An exposed β-strand edge beside a helix poses two chemical problems: its backbone groups need hydrogen-bond partners, and the mixed polar and greasy side chains around it need a complementary cover. Here the site belongs to TsaB, the dimerization subunit of the tRNA threonylcarbamoyltransferase complex from Bacillota, and the binder has 63 residues. All structures and binding outcomes are computed, so experiments could disagree.

Target: MKVLGIDTSTKTMSIAVIEDSKILCEINFFSNMDHSEKLIDNIKYLLESNNLKMDDIDLVGVAVGPGSFTGIRIGIATAKGLLEFLDIPVVPVSSLEILARNFSSSKTVAVAVDAKRDRVYGAIYYYSIKEVFLEEGLYDITDFSNNMKDKEDLILVGDMCDFFRESFQNTISYGMEGNLLNRASNLCFIALEEYKKGKSISHLNLEANYMSKSQAQIDFEKKNG

Starting binder: MFEKLKKFFGDEVIEAFKKMAEFYPPGTTINITFVNKDNGIRITVELTKKKDGGIEPELIEIS

Backbone model:
């Protein structure tokens, strides 16, 4: 079963194709420029370099956030464009879970991504028992900090490590910079796991997960509620 | 540099590498990891966009 993964939710763009439990190819783009306007072409190059076409893909995983607002929209639009005339299922995947997978050998993984205004997009996973301790969401820094206290063998990952290091110092571990990458291969494996649980959608229903509503959305829902 | 990689990957793959990096600014790096299905060997090629617009490939991992 071949899975294409697309993660444009962070500053690093990542695309990958797997077959079952094996990575076939992964491409990571490290650039100061945010674009993505060549994303469809880059996916074609990924597939062609492996003697594949979109028709050979059985499942598509797409990072739906939290993360870069513009980047997430580009990834979703690209997936919709690629699948316009194809009946291939899609799995929306959390950007937090994709990053956490780099550290799944740790007992407890906390993910924190800056959400501005003294907040984080966060989650805490217990990979030793495959449970979620803190569901992904938007948290005040103080509340998230309190949820990290007194956890055994906790590693913090994401872009807030330097910030939390000031208060936690050596009482927790911190993800190494080289391992703070949202790898589309992790996305592919998550998508395959979710598909096996019957959790896939049509690309027509693919939407971003913003976790907190924009002011425009809040105003719209008040008027139509 | 590309001539060595062309022998290994073929002309079409090398051209795709060049096109992939064409529109990115200097300082961009692109890491492309291939895994051979038959023996599991991983090969990573790093493309660096140079200040003069050139693209420099480097073989950075075999495992």
């Amino acid at each position: 079963m071949k899975v294409l993964g697309i993660d444009t939710s962070t500053k690093t763009m990542s695309i990958a194709v797997i077959e079952d439990s094996k990575i076939l190819c992964e491409i990571n783009f490290f650039s100061n420029m945010d674009h993505s306007e060549k994303l469809i072409d880059n996916i074609k190059y990924l597939l062609e370099s492996n003697n594949l076409k979109m028709d050979d893909i059985d499942l598509v995983g797409v990072a739906v956030g939290p993360g870069s607002f513009t980047g997430i929209r580009i990834g979703i639009a690209t997936a919709k464009g690629l699948l316009e005339f194809l009946d291939i299922p899609v799995v929306p995947v959390s950007s937090l879970e994709i990053l956490a997978r780099n550290f799944s050998s740790s007992k407890t993984v906390a993910v924190a991504v800056d959400a501005k205004r003294d907040r984080v997009y966060g989650a805490i996973y217990y990979y030793s028992i495959k449970e979620v301790f803190l569901e992904e969401g938007l948290y005040d820094i103080t509340d998230f900090s309190n949820n990290m206290k007194d956890k055994e063998d906790l590693i913090l990952v994401g872009d807030m490590c330097d910030f939390f290091r000031e208060s936690f110092q050596n009482t927790i571990s911190y993800g190494m910079e080289g391992n703070l990458l949202n790898r589309a291969s992790n996305l592919c494996f998550i998508a395959l796991e979710e598909y096996k649980k019957g959790k896939s959608i049509s690309h027509l229903n693919l939407e971003a997960n913003y976790m907190s509503k924009s002011q425009a959305q809040i105003d719209f829902e008040k008027k139509n509620g | 540099m590309f001539e060595k990689l062309k022998k290994f990957f073929g002309d079409e793959v090398i051209e795709a590498f060049k096109k992939m990096a064409e529109f990115y600014p200097p300082g961009t790096t692109i890491n492309i990891t291939f895994v051979n299905k038959d023996n599991g060997i991983r090969i990573t090629v790093e493309l660096t966009k140079k200040k003069d617009g050139g693209i420099e490939p480097e073989l950075i991992e075999i495992s």

The binder's first strand pairs with the target's strand from L24 to F30, while its second helix lies over target I27, F29, Y45 and S49. Each trial mutates the working design, the best one so far.

## Trial 1

The predicted outcome of M20->P and P25->I is a large loss of binding. Binder M20 normally reaches from the helix to target I27, F29 and Y45, and loop residue P25 touches target M33. The variant cannot be placed reliably. Proline probably disrupts the helix, though the loop mutation may contribute.

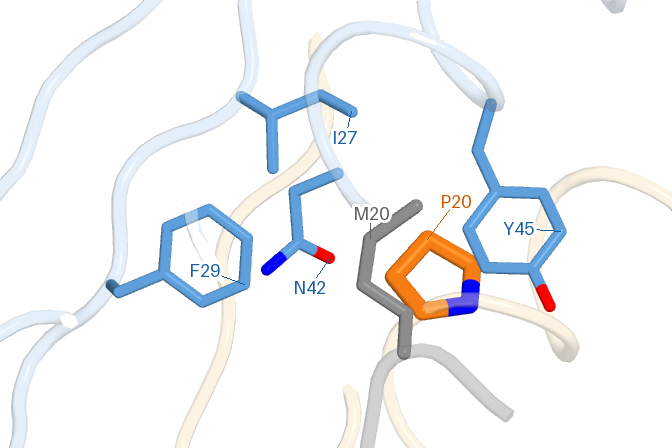
M20->P near target I27, F29, N42 and Y45, with the old side chain gray, the new one orange and target residues blue. Only one of the repeated predictions is pictured each time, with dashes for its possible hydrogen bonds; the text follows the consensus of the predictions, so the two can differ.

## Trial 2

Bearing I30->D and V35->F, the binder is predicted to bind far less strongly. These strand residues originally rest on target F29 and I23, respectively, and now no convincing complex emerges. Burying a carboxylate against F29 would be costly, but the bulkier phenylalanine is also a suspect.

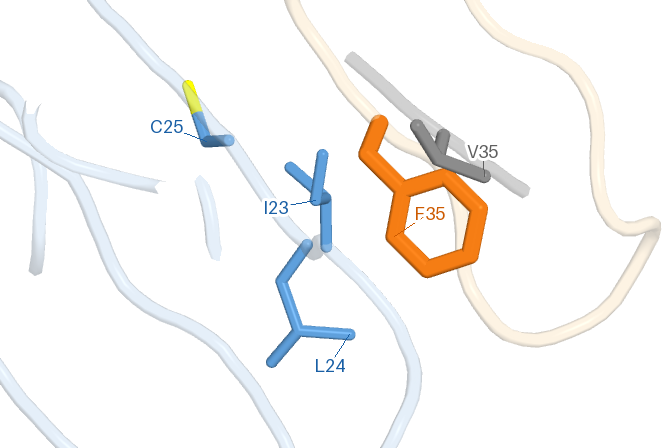
V35->F laid onto the earlier design's pose, with target I23, L24 and C25.

## Trial 3

The E12->R, A16->L and T29->I variant outperforms the working design in predicted binding. On the helix, E12 has no lasting contact, whereas arginine hydrogen-bonds to target N51 and the backbone of E48. Leucine extends alanine's contact with target Y45 to E48 and S49. Isoleucine keeps the backbone pairing with target F30 and takes over packing against it from binder N31. Any of these could help, and all three carry forward.

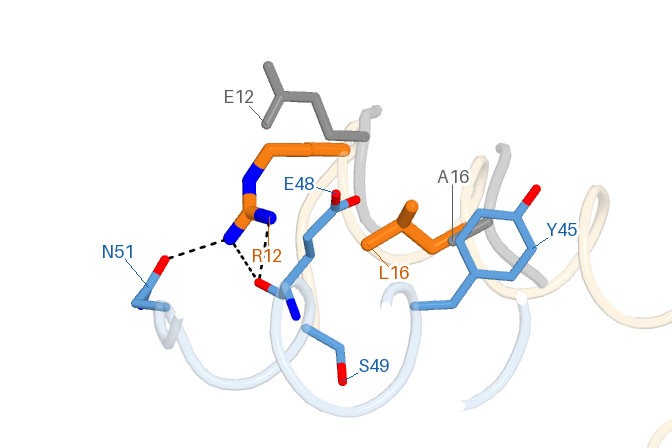
A16->L and E12->R with target Y45, E48, S49 and N51.

## Trial 4

When I14->L, Y24->Q and V35->L are introduced, predicted binding improves. Binder position 14 stays off the interface. Glutamine only grazes the target, giving up tyrosine's packing on F29, S31 and H35 and its hydrogen bond to N42. L35 shifts the packing from target I23 to K22 and L24. Meanwhile binder F17 settles onto target C25, I27 and S49, so the benefit may be indirect. This becomes the working design.

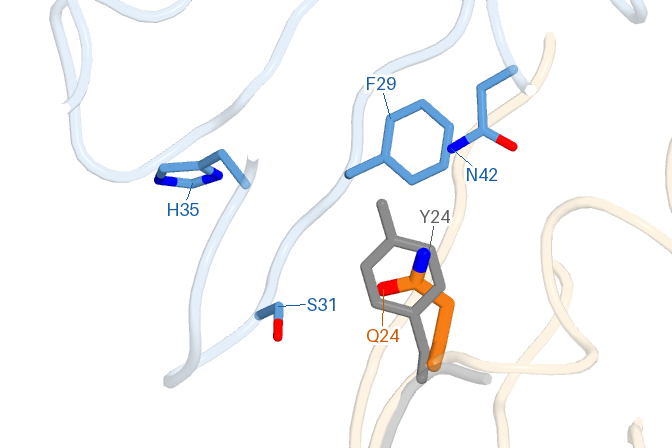
Y24->Q with target F29, S31, H35 and N42.

## Trial 5

F17->Y, I29->L and N31->Y together are a predicted loss for binding. Y17 hydrogen-bonds to target S49 but leaves C25, and binder F34 loses S49. L29 keeps isoleucine's contacts, and Y31 adds packing on target F30. The extra hydroxyl at 17 may unsettle a snug, largely nonpolar patch.

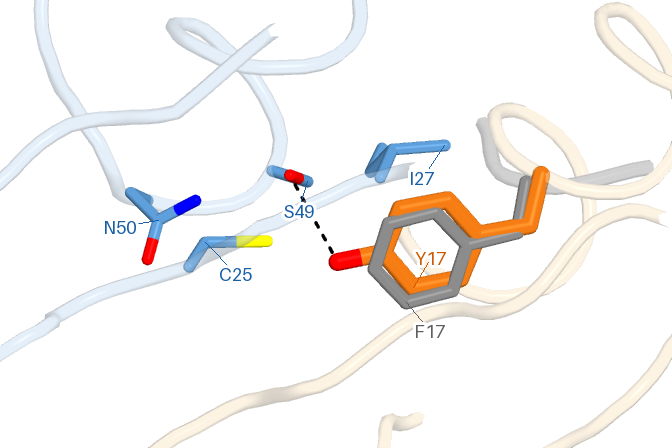
F17->Y with target C25, I27, S49 and N50.

## Trial 6

The computed outcome of K19->M, L35->R and R42->M is essentially no change, so the working design stays. M19 lies on target Y45 as lysine does. R35 keeps leucine's contacts and hydrogen-bonds to the backbone of target I23, perhaps replacing the bond lost at binder position 42. Binder R12 trades its hydrogen bonds for a salt bridge to target E48, and binder K37 loses its bridge to target E19.

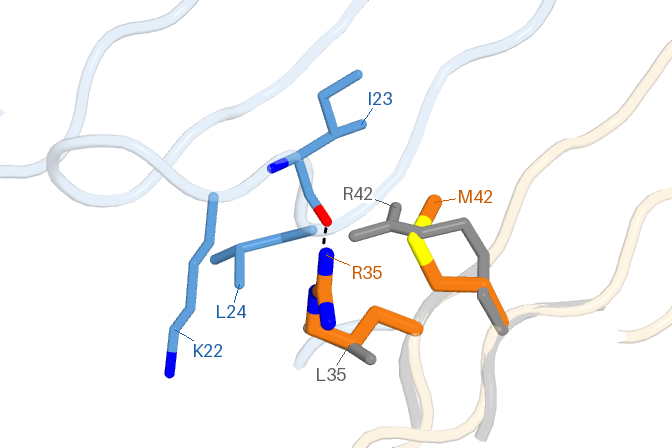
L35->R and R42->M with target K22, I23 and L24.

## Trial 7

Bearing R12->K, M20->E and P25->V, the binder is expected to bind much more weakly. Lysine loses arginine's hydrogen bonds to the target. Glutamate keeps target F29 and Y45 but drops methionine's contacts with I27, N42 and L46, while valine still touches M33. A charge in this greasy groove is a likely culprit, although it is not tested alone.

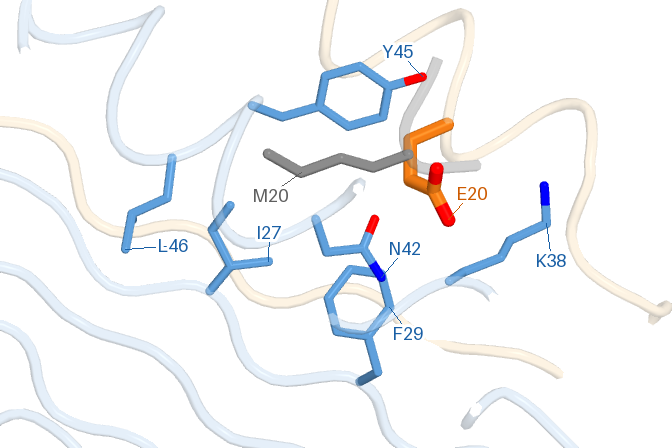
M20->E with target I27, F29, K38, N42, Y45 and L46.

## Trial 8

In the model, the L16->V, N31->W and I32->L variant falls far short of the working design. Valine retains only target Y45, losing E48 and S49. Tryptophan adds packing on target F30 and L181, and L32 still meets I27. Elsewhere, binder F17 leaves target I27 and binder T28 loses its hydrogen bond to target S31, suggesting a poorer overall fit.

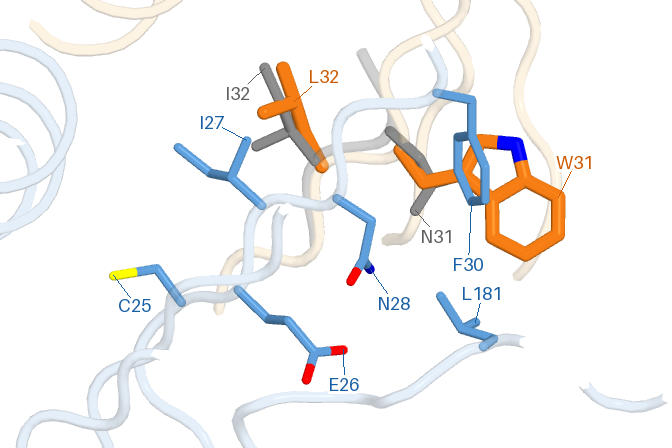
N31->W and I32->L with target C25, E26, I27, N28, F30 and L181.

## Trial 9

When M20->Y, N31->L and F34->W are introduced, predicted binding declines sharply. Y20 and W34 exchange packing on target L46 and S49, respectively, for hydrogen bonds to their backbones, while L31 adds no contact. Binder F17 loses target I27 and S49, and the bond from binder T28 to target S31 breaks. The larger rings may be crowding the interface.

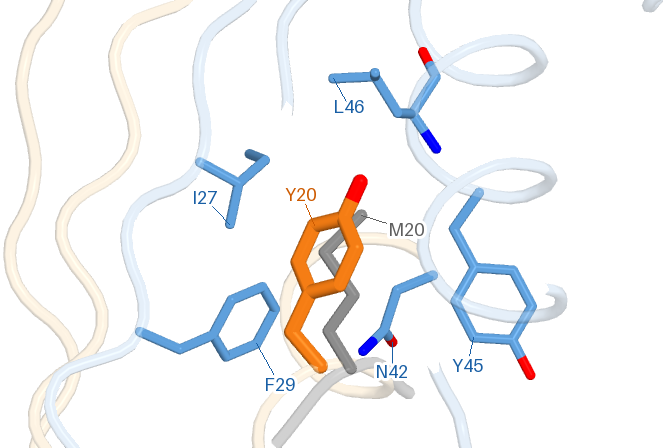
M20->Y with target I27, F29, N42, Y45 and L46.

## Trial 10

F17->S, G27->Y and I30->Y amount to a large predicted loss, with no dependable binding mode. Serine removes the ring covering target C25, I27 and S49. Tyrosines replace a glycine that skims target F30 and the isoleucine on target F29. Lost packing, added bulk or backbone strain could each be responsible.

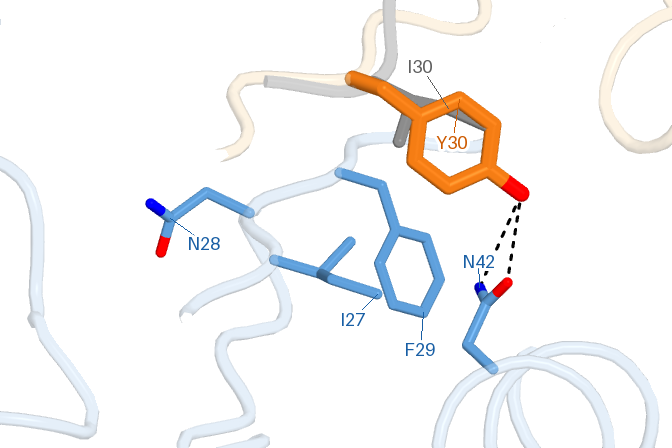
I30->Y with target I27, N28, F29 and N42.

## Trial 11

The predicted outcome of K19->E, E22->L and R42->T is about level, and none is kept. E19 still packs on target Y45, binder position 22 remains clear of the target, and T42 gives up the hydrogen bond to the backbone of target I23. Binder R12 again switches to a salt bridge with target E48. Neither the positive charge at 19 nor the arginine at 42 appears essential.

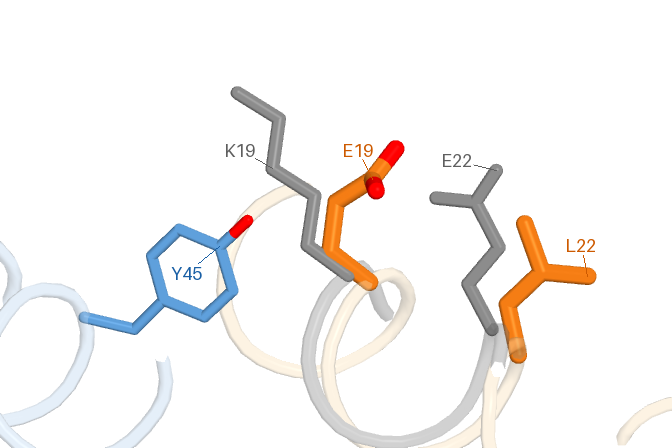
K19->E and E22->L with target Y45.

## Trial 12

Bearing L16->Y, K19->E and L35->M, the binder is predicted to bind less strongly. Y16 gains a hydrogen bond to target E48 but loses S49, E19 hydrogen-bonds to target Y45, and M35 loses side-chain packing on target L24. Binder F17 also leaves target C25, I27 and S49. Since E19 is tolerated in trial 11, suspicion falls on the other two, perhaps through tyrosine propping the helix away.

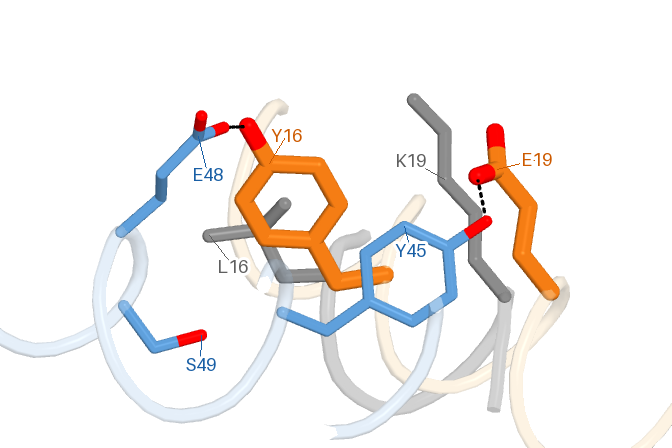
L16->Y and K19->E with target Y45, E48 and S49.

## Trial 13

The N31->I and F34->Y variant beats the working design in predicted binding and replaces it. Isoleucine keeps the backbone pairing with target N28 and adds packing on F30. Y34 retains phenylalanine's contacts with target C25 and S49 while hydrogen-bonding to the S49 backbone, and binder Q24 now bonds to target N42. Similar contacts at 31 and 34 appear in losing variants, so the gain may lie in making them with suitably sized side chains.

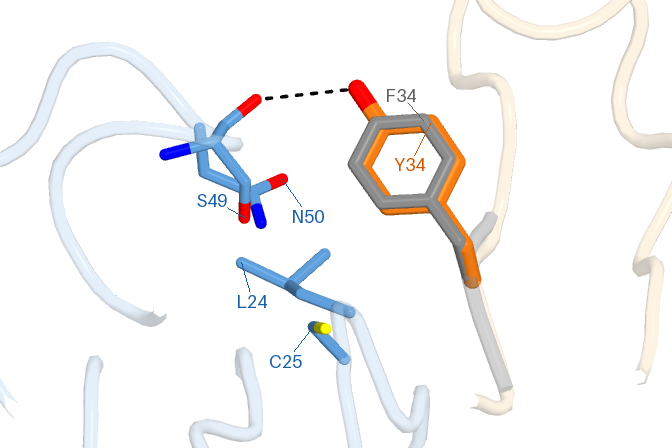
F34->Y with target L24, C25, S49 and N50.

## Trial 14

When M20->F and K37->L are introduced, computed binding drops steeply. Phenylalanine keeps methionine's contacts and adds target N42. Leucine still rests on target L24 but cannot form the salt bridge to E19. That bridge disappears without net cost in trial 6, which points toward the rigid ring at 20, though the contacts themselves show no defect there.

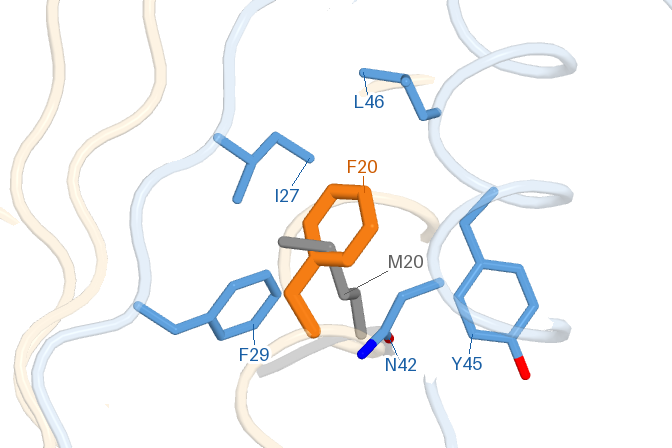
M20->F with target I27, F29, N42, Y45 and L46.

## Trial 15

F23->W, T28->N and L35->I are a large predicted loss for binding. Tryptophan extends phenylalanine's contacts from target K38 and D41 to N42 and Y45, while binder Q24 loses target F29 and N42, possibly through crowding. Asparagine lacks threonine's hydrogen bond to target S31, and isoleucine shifts packing from target K22 and L24 to I23.

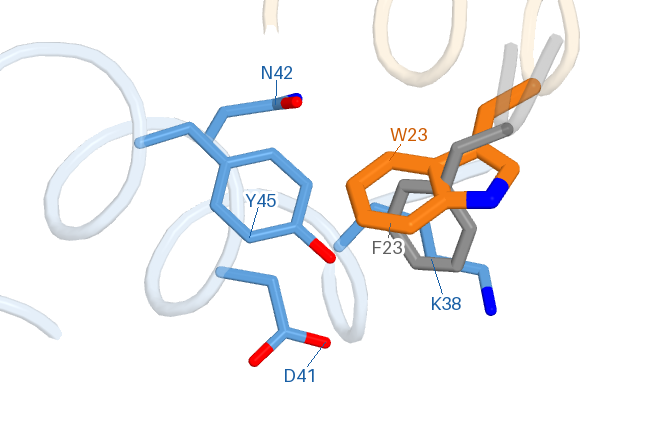
F23->W with target K38, D41, N42 and Y45.

## What the target wants

The best design comes from trial 13 and carries E12->R, I14->L, A16->L, Y24->Q, T29->I, N31->I, F34->Y and V35->L. It is predicted to bind far better than the start, with a confidently modelled interface.

Final binder: MFEKLKKFFGDRVLELFKKMAEFQPPGTIIIITYLNKDNGIRITVELTKKKDGGIEPELIEIS

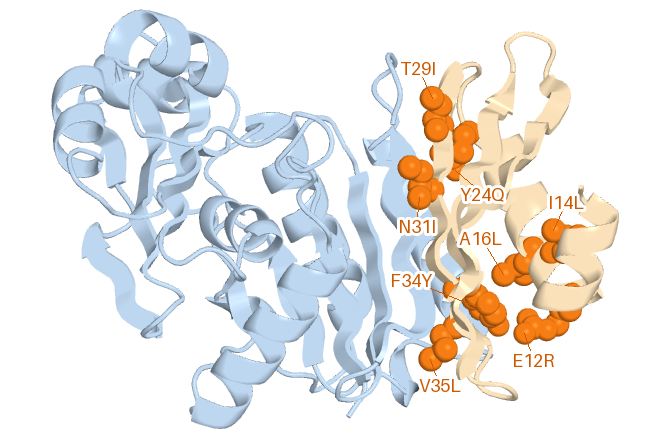
The whole final complex, with the target pale blue, the binder pale orange and side chains that differ from the start as orange spheres.

Because mutations come in groups, preferences at single positions are inferences. The predictions favor a binder strand paired with target L24, E26, N28 and F30, with isoleucines at 29 through 32 covering target I27, F29 and F30. Around these, they favor T28 bonding to target S31, Y34 at target C25 and S49, and leucine at 35 over target K22 and L24.

On the helix, they favor flexible methionine at 20 among target I27, F29 and Y45, since every variant replacing it fares far worse. Leucine at 16 and phenylalanines at 17 and 23 complete the packing, with arginine at 12 reaching target E48 and N51. Binder positions 19, 22 and 42 look permissive. The predictions argue against charges at 20 or 30, proline within the helix, and larger rings at 16, 20 or 23, even when these add contacts.